Interviewer: What is the target?

Designer: It is ParE, a plasmid stabilization system protein from Chromatiaceae, possibly just one domain of it. The site is mainly a helical surface, with a stretch of strand beside it.

Interviewer: The target sequence is MVNAKKRYRLTADAAQDLLNIARYSVKTWGVAQSRAYAAELEETFVSLVDELLPAKPFSESLPDIMVWHNRFHSVYYTYETNEKGIAIIAVLHHKRDSHQTIANRLP

The starting design, a 93-residue minibinder, is MDEEIDFKQLMEFIMEVFKAVEEMPDDEEEVEELSQEFLKMVIDKFIENKFITIQELFDIVEEFNKKTDGKDEEFLEHLLSLVKFLEKIKKNQ

The predicted pose of the binder on its target:
Amino acid sequence: MVNAKKRYRLTADAAQDLLNIARYSVKTWGVAQSRAYAAELEETFVSLVDELLPAKPFSESLPDIMVWHNRFHSVYYTYETNEKGIAIIAVLHHKRDSHQTIANRLP
Amino acid sequence: MDEEIDFKQLMEFIMEVFKAVEEMPDDEEEVEELSQEFLKMVIDKFIENKFITIQELFDIVEEFNKKTDGKDEEFLEHLLSLVKFLEKIKKNQ
């Protein structure tokens, strides 16, 4: 039986963000530093699931969306209503104005 | 034995694909587009099932090869080599 930890899932949009990050980071930093950063991102996702980080609501207009800022990227997520865990909606560079992007990813 | 790929191993595989694209010769734009198409197929499978297996990676390489009519043999060989390397790592752990 699969040990179904309801930790985190990636939306298709968040997975694309991660592909873009991987592409940029390999080109800019090389594979070794990119591996270290990818591990840091996953530790962040796990810590968010376990509620070990003081994430904040993203905005009053999108009250179900939580955000945590790691070293280079902001992680946006929501809690799963019918399952225990979180859905990672976006992983975006800090400099980007994110409100419209996040709004466009919601049903 | 159908070994499951965790997030760390998936990200490492993705990064090695992008590294291979940067190291390939002319027509980088075409190879880059092929790599994006291939990785989209991998990611879609991972999202659908919440995991992906070594056999599924081999299957996706085969499907990709058929879809592109073998257009870039060097890229295909790189993909196969990366999946085989990942398979070896999983069996040794």

How do they meet?

Designer: The binder's first two helices lie against the target, covering nonpolar residues such as Leu18, Leu19, Ala22 and Val26 and forming salt bridges with its Arg23 and Arg35. All the structures and binding effects here are computed predictions, not measurements. Each mutant is compared with the baseline, the best design so far.

Interviewer: What does E32R+Q36F do? In the binder's second helix, Glu32 pairs with the target's Arg23, and Gln36 grazes it.

Designer: Computed binding goes down. Phe36 lies against the target's Gln16, Leu19, Asn20 and Arg23, but Arg32 finds no lasting partner. Replacing a salt bridge with like charges may cost more than the ring adds.

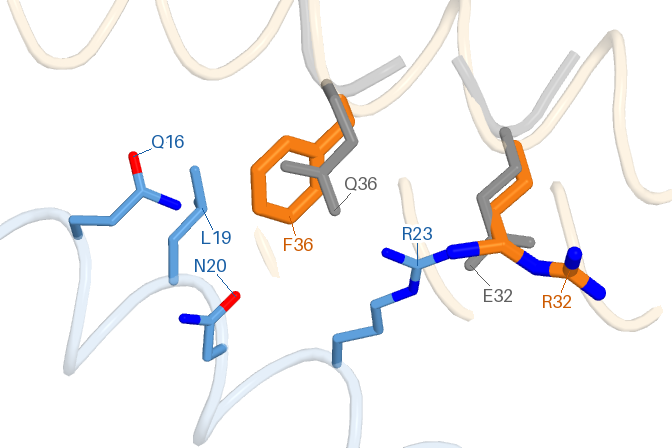
Q36F+E32R near the target's Gln16, Leu19, Asn20 and Arg23, with old side chains gray, new ones orange and target residues blue. Here and below, any dashes link polar atoms that lie close in one sampled model; some don't hold up in repeat predictions, and the text doesn't count them.

Interviewer: And F7M+E22L, in the first helix? Phe7 rests on the target's Leu18, Glu42 and Phe45, and Glu22 on its Lys27.

Designer: This mutant is expected to be a weaker binder. Leu22 adds the target's Val26 and binder Gln36 settles against Arg23, but Met7 holds only Leu10, and binder Met11 leaves Ala38. Perhaps a flexible chain cannot fill the ring's place.

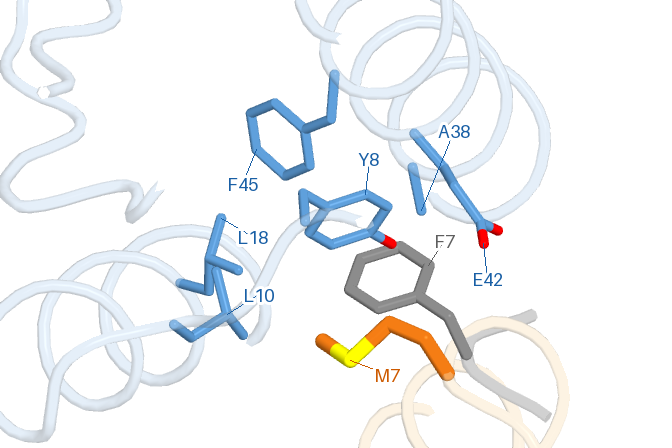
F7M with the target's Leu10, Leu18, Glu42 and Phe45.

Interviewer: In the same helix, Phe18 covers the target's Ala22 and Arg23, and Lys19 touches its Val31. What about F18L+K19F?

Designer: Computed binding drops sharply. No reliable bound arrangement emerges, so there are no contacts to read, and either mutation could be responsible.

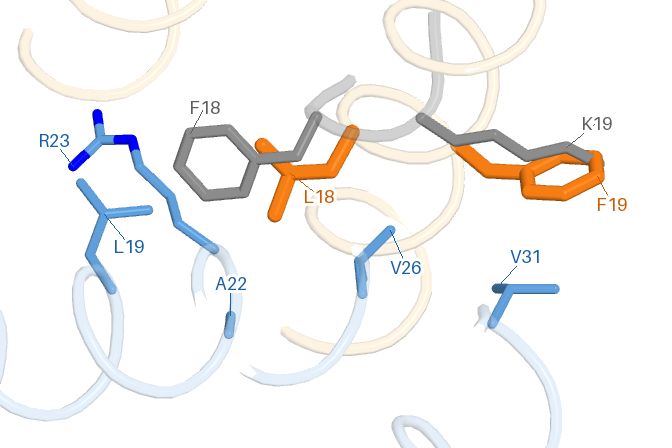
F18L+K19F beside the target's Leu19, Ala22, Arg23, Val26 and Val31.

Interviewer: Suppose only that lysine against Val31 changes, with K19M?

Designer: A weaker binder is expected. Met19 still touches Val31, while binder Gln36 and Ile47 pick up the target's Arg23 and Ala12, so the contacts don't explain the decline.

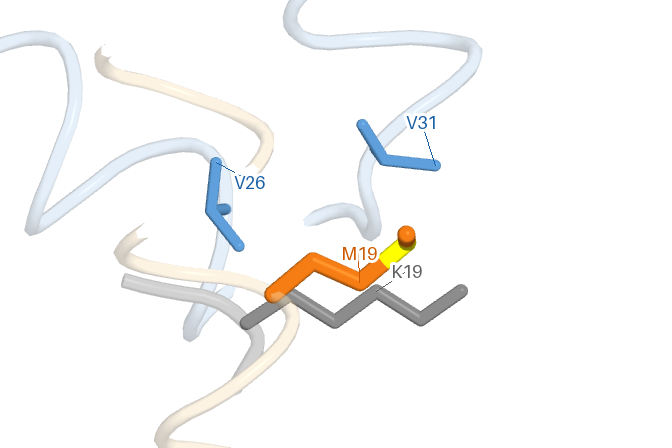
K19M next to the target's Val26 and Val31.

Interviewer: Ile47, in the second helix, sits on the target's Leu10 and Ala15. How does I47F fare?

Designer: Computed binding falls. Phe47 has the same partners, so the extra bulk reaches nothing new and may fit less comfortably.

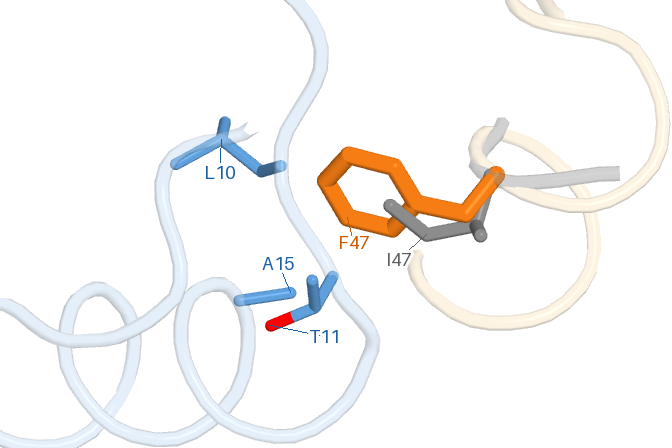
I47F with the target's Leu10, Thr11 and Ala15.

Interviewer: Glu12 in the first helix forms a salt bridge with the target's Arg35, as Glu32 does with Arg23. What happens with E12N+E32D?

Designer: Computed binding goes up, and this mutant becomes the baseline. Asn12 stays against Arg35 without the charge pairing, Asp32 keeps its bridge, and Gln36 now leans on Arg23. Shorter side chains may lose less freedom on binding, though neither mutation can take the credit alone.

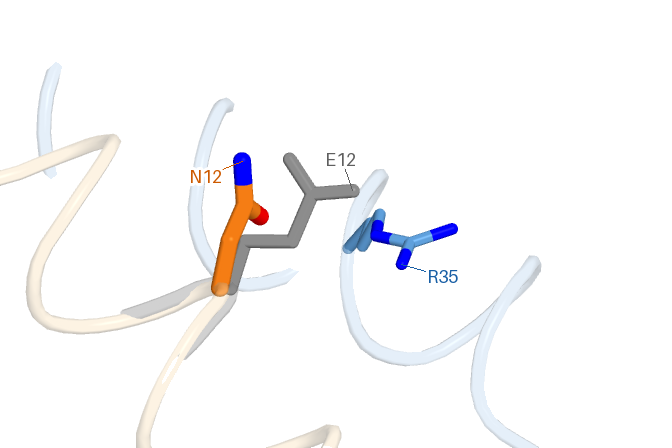
E12N beside the target's Arg35.

Interviewer: What comes of K40T? Lys40, in the second helix, only brushes the target's Gln16.

Designer: It is expected to be a much weaker binder. The binder docks differently, with Thr40 just skimming the target's Val26 and Lys27. The lysine's faint contact doesn't account for so large a shift.

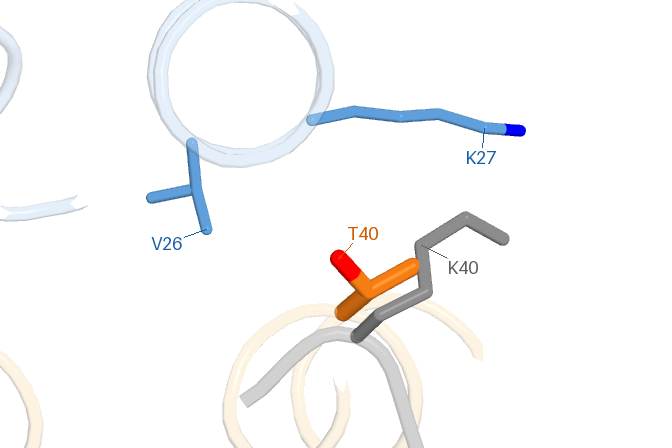
K40T near the target's Val26 and Lys27, with the old binder laid onto the new pose.

Interviewer: Take F18L+F46H. In this baseline Phe18 spans the target's Leu19, Ala22, Arg23 and Val26, while Phe46 in the second helix grazes Leu10.

Designer: Computed binding goes down steeply. Leu18 and binder Ile14 both lose the target's Leu19, and His46 makes no consistent contact. Leucine may be too small for this patch, and the more polar histidine could also unsettle the binder's own packing.

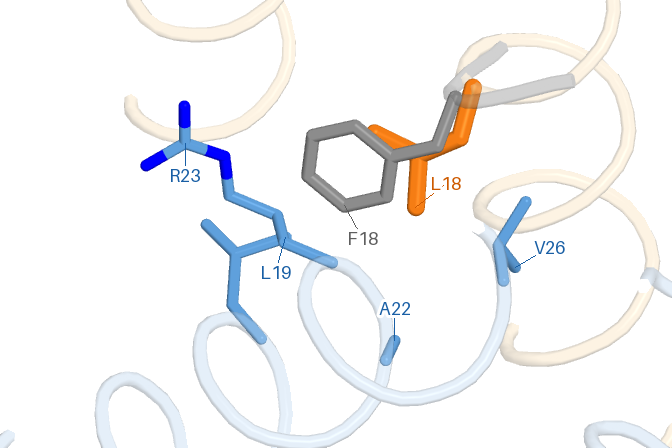
F18L with the target's Leu19, Ala22, Arg23 and Val26.

Interviewer: Leu39, in the second helix, also meets the target's Leu19. What does L39F do?

Designer: That mutant is expected to bind more weakly. Phe39 keeps Leu19, but binder Ile47 comes away from Ala15, as though the larger ring nudges the helix out of place.

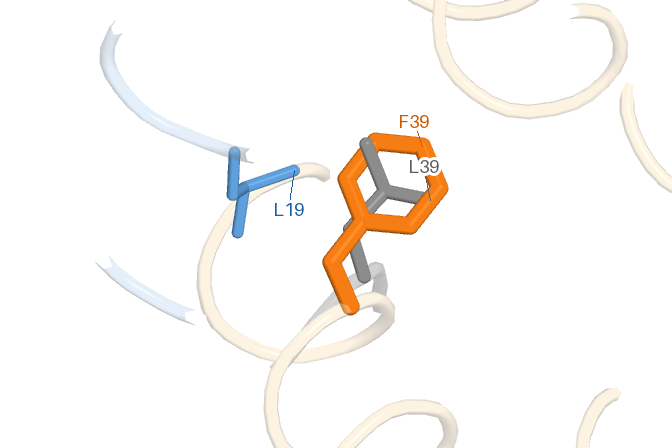
L39F beside the target's Leu19.

Interviewer: And M11L+F18L? Met11 in the first helix touches the target's Ala38, and Phe18 covers the patch around Ala22.

Designer: The computed loss of binding is large, and the binder's placement becomes uncertain. Every mutant with F18L so far has fallen heavily, which points to the missing ring, though another mutation always accompanies it.

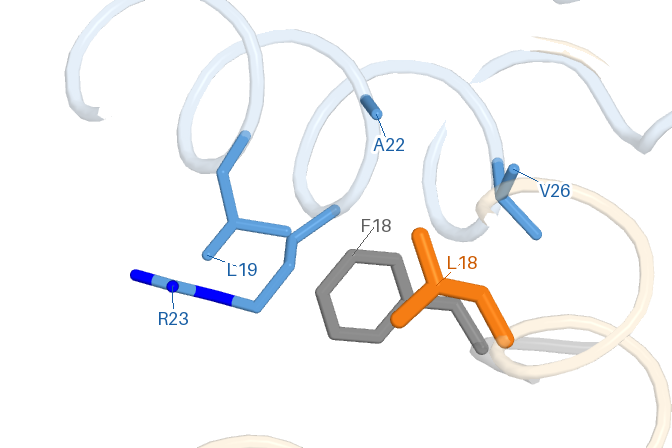
F18L near the target's Leu19, Ala22, Arg23 and Val26.

Interviewer: What about N12K+M15F, in the first helix? Asn12 touches the target's Arg35, and Met15 lies across Ala22, Val26, Ser34 and Arg35.

Designer: Computed binding is about unchanged, so the baseline stays. Phe15 extends to Val31 and Ala38, but Lys12 puts a positive charge beside Arg35, and binder Glu16 loses its salt bridge to that arginine. Broader packing and poorer charge matching may cancel.

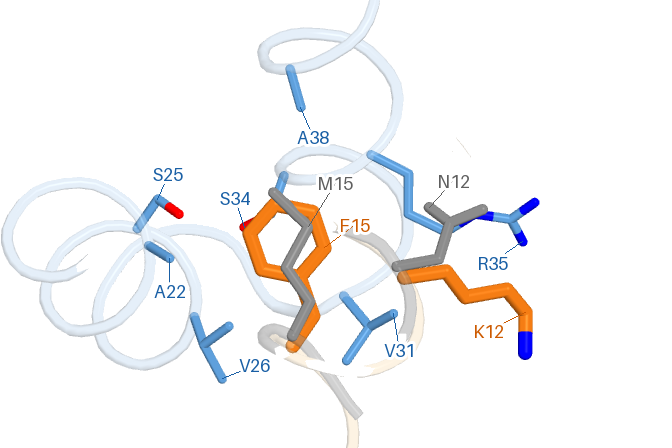
M15F+N12K among the target's Ala22, Val26, Val31, Ser34, Arg35 and Ala38.

Interviewer: How does F18K fare, replacing just the ring that covers the target's Leu19, Ala22, Arg23 and Val26?

Designer: A far weaker binder is expected, and no dependable complex is predicted. Here the effect belongs to position 18 alone. Lysine presumably gives up broad nonpolar packing while bringing a positive charge toward Arg23.

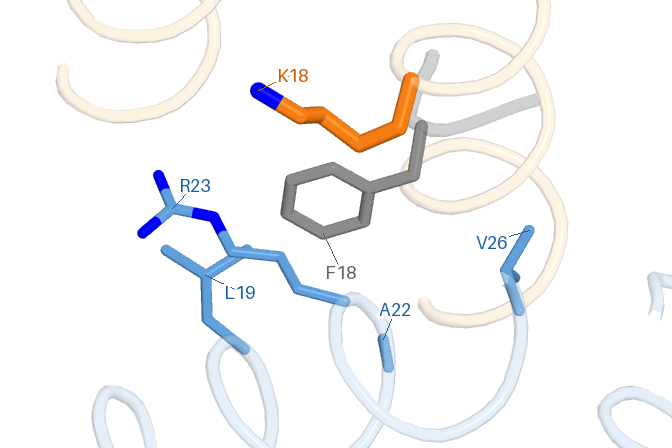
F18K with the target's Leu19, Ala22, Arg23 and Val26.

Interviewer: Binder Lys19 touches the target's Val31, and Leu39 its Leu19. What happens with K19H+L39I?

Designer: Computed binding falls a long way. Both positions keep their partners, binder Met15 gains Ala38, and Gln36 hydrogen-bonds to Arg23. However, binder Ile14 loses Leu19 and Ile47 loses Leu10. Isoleucine's different branching might disturb the fit, but histidine's share can't be separated out.

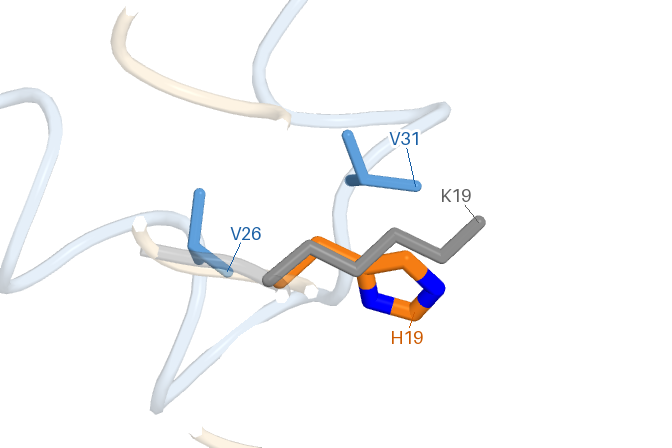
K19H beside the target's Val26 and Val31.

Interviewer: Back at Lys40 and its light touch on the target's Gln16, what does K40V do?

Designer: Computed binding goes down sharply. The binder again sits differently, now with Val40 against the target's Arg23. Threonine and valine both branch near the backbone, which suits helices poorly, and both remove a charge, so lysine may help maintain the binder's shape or orientation.

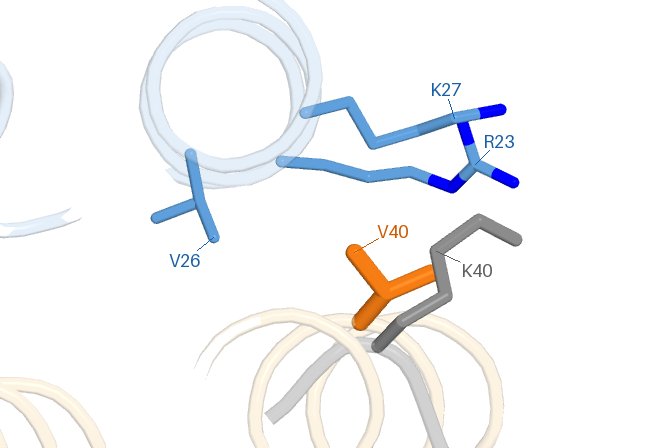
K40V near the target's Arg23, Val26 and Lys27, with the old binder laid onto the new pose.

Interviewer: And Q36F by itself? Gln36 currently leans on the target's Arg23.

Designer: It is expected to bind about as well as the baseline, which is kept. Phe36 spreads over Gln16, Leu19, Asn20 and Arg23, perhaps gaining little because that surface is largely polar. This suggests E32R caused the earlier decline, although the baseline was different then.

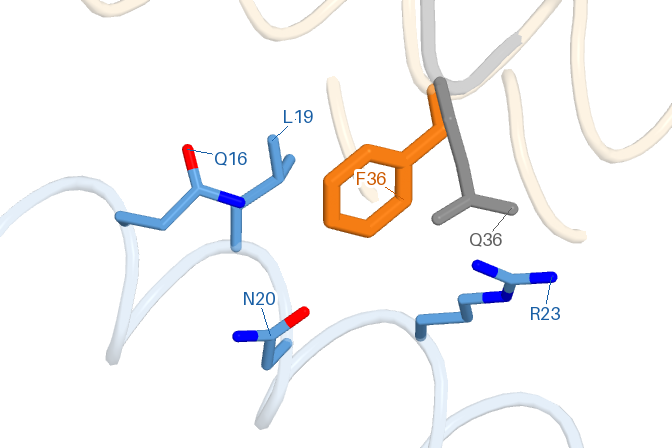
Q36F with the target's Gln16, Leu19, Asn20 and Arg23.

Interviewer: In the first helix, Ile14 touches the target's Leu19 and Glu16 pairs with its Arg35. What about I14M+E16P?

Designer: This is expected to be a much weaker binder, and it has no trustworthy bound position. Proline is the likelier cause, since it removes the charge and interrupts a helix's backbone hydrogen bonding, but Met14 may contribute.

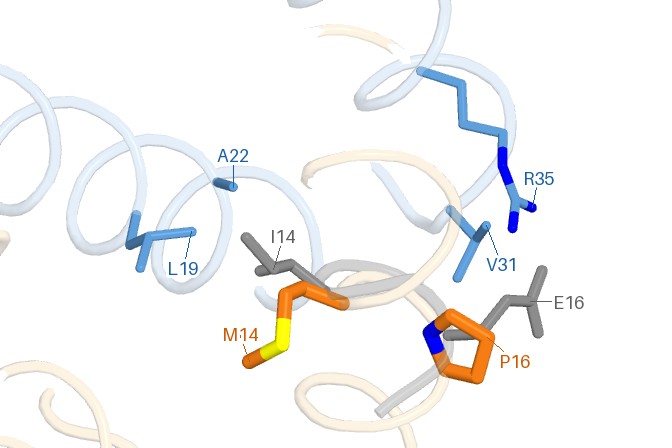
I14M+E16P near the target's Leu19, Ala22, Val31 and Arg35.

Interviewer: What comes of E22L+I47D? Glu22 rests on the target's Lys27, and Ile47 on Leu10 and Ala15.

Designer: Computed binding drops heavily. Leu22 again touches Val26 and Lys27, while Asp47 only skims Leu10 and Ala12. A short, charged side chain probably suits that nonpolar spot badly, though E22L appears in an earlier decline too.

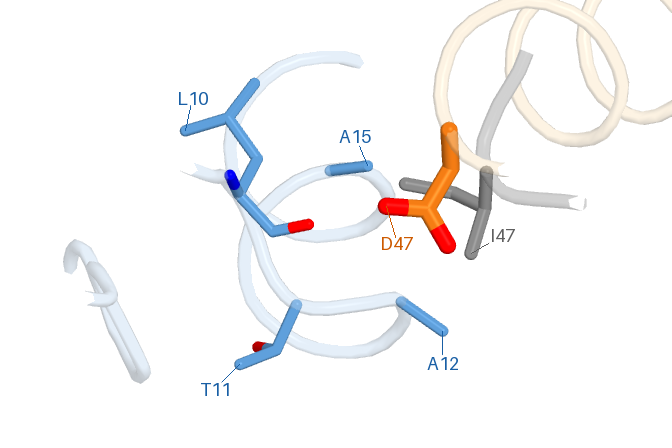
I47D with the target's Leu10, Thr11, Ala12 and Ala15.

Interviewer: Lys50, in a binder loop, has no lasting contact with the target. What does K50Q do?

Designer: The mutant is expected to be a stronger binder and becomes the baseline. Gln50 lies against the target's Arg9 and hydrogen-bonds to the backbone of Leu10. Binder Ile43 gains Gln16, while Ile47 leaves Leu10 and Ala15. A neutral amide can probably approach Arg9 where a positive lysine is repelled.

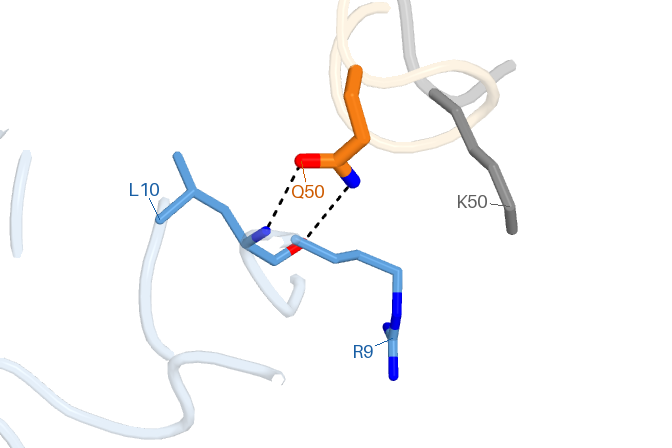
K50Q beside the target's Arg9 and Leu10.

Interviewer: Which design is best overall?

Designer: The one carrying E12N+E32D+K50Q. It is expected to be a much stronger binder than the start, and its interface is predicted with confidence. Its sequence is MDEEIDFKQLMNFIMEVFKAVEEMPDDEEEVDELSQEFLKMVIDKFIENQFITIQELFDIVEEFNKKTDGKDEEFLEHLLSLVKFLEKIKKNQ

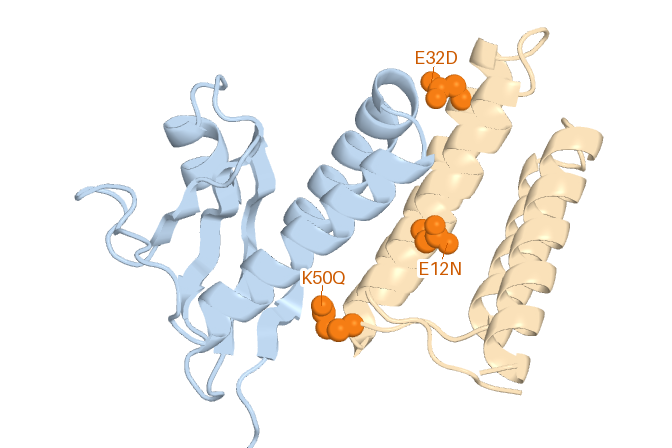
The final complex, with the target pale blue, the binder pale orange and side chains that differ from the start as orange spheres.

Interviewer: So what does this target want from a binder?

Designer: The predictions favor a nonpolar center with polar partners around it. The clearest need is binder Phe18, over the target's Leu19, Ala22, Arg23 and Val26. Binder Phe7 covers Leu10, Leu18, Glu42 and Phe45, with Met11 and Met15 continuing the nonpolar face. Ile14 and Leu39 hold the target's Leu19, while Ile43 and Ile47 reach its Ala15 and Ala12.

For the target's arginines, the predictions favor acidic or neutral polar side chains: Asp32 at Arg23, Glu16 and a hydrogen-bonding Asn12 at Arg35, and Gln50 beside Arg9, where it also bonds to the strand's backbone.

They argue against positive charges facing those arginines, losing the ring at binder position 18, adding bulk at 39 or 47, and probably placing proline in the first helix. They also favor keeping Lys19 and Lys40, whose modest contacts understate how much predicted binding depends on them.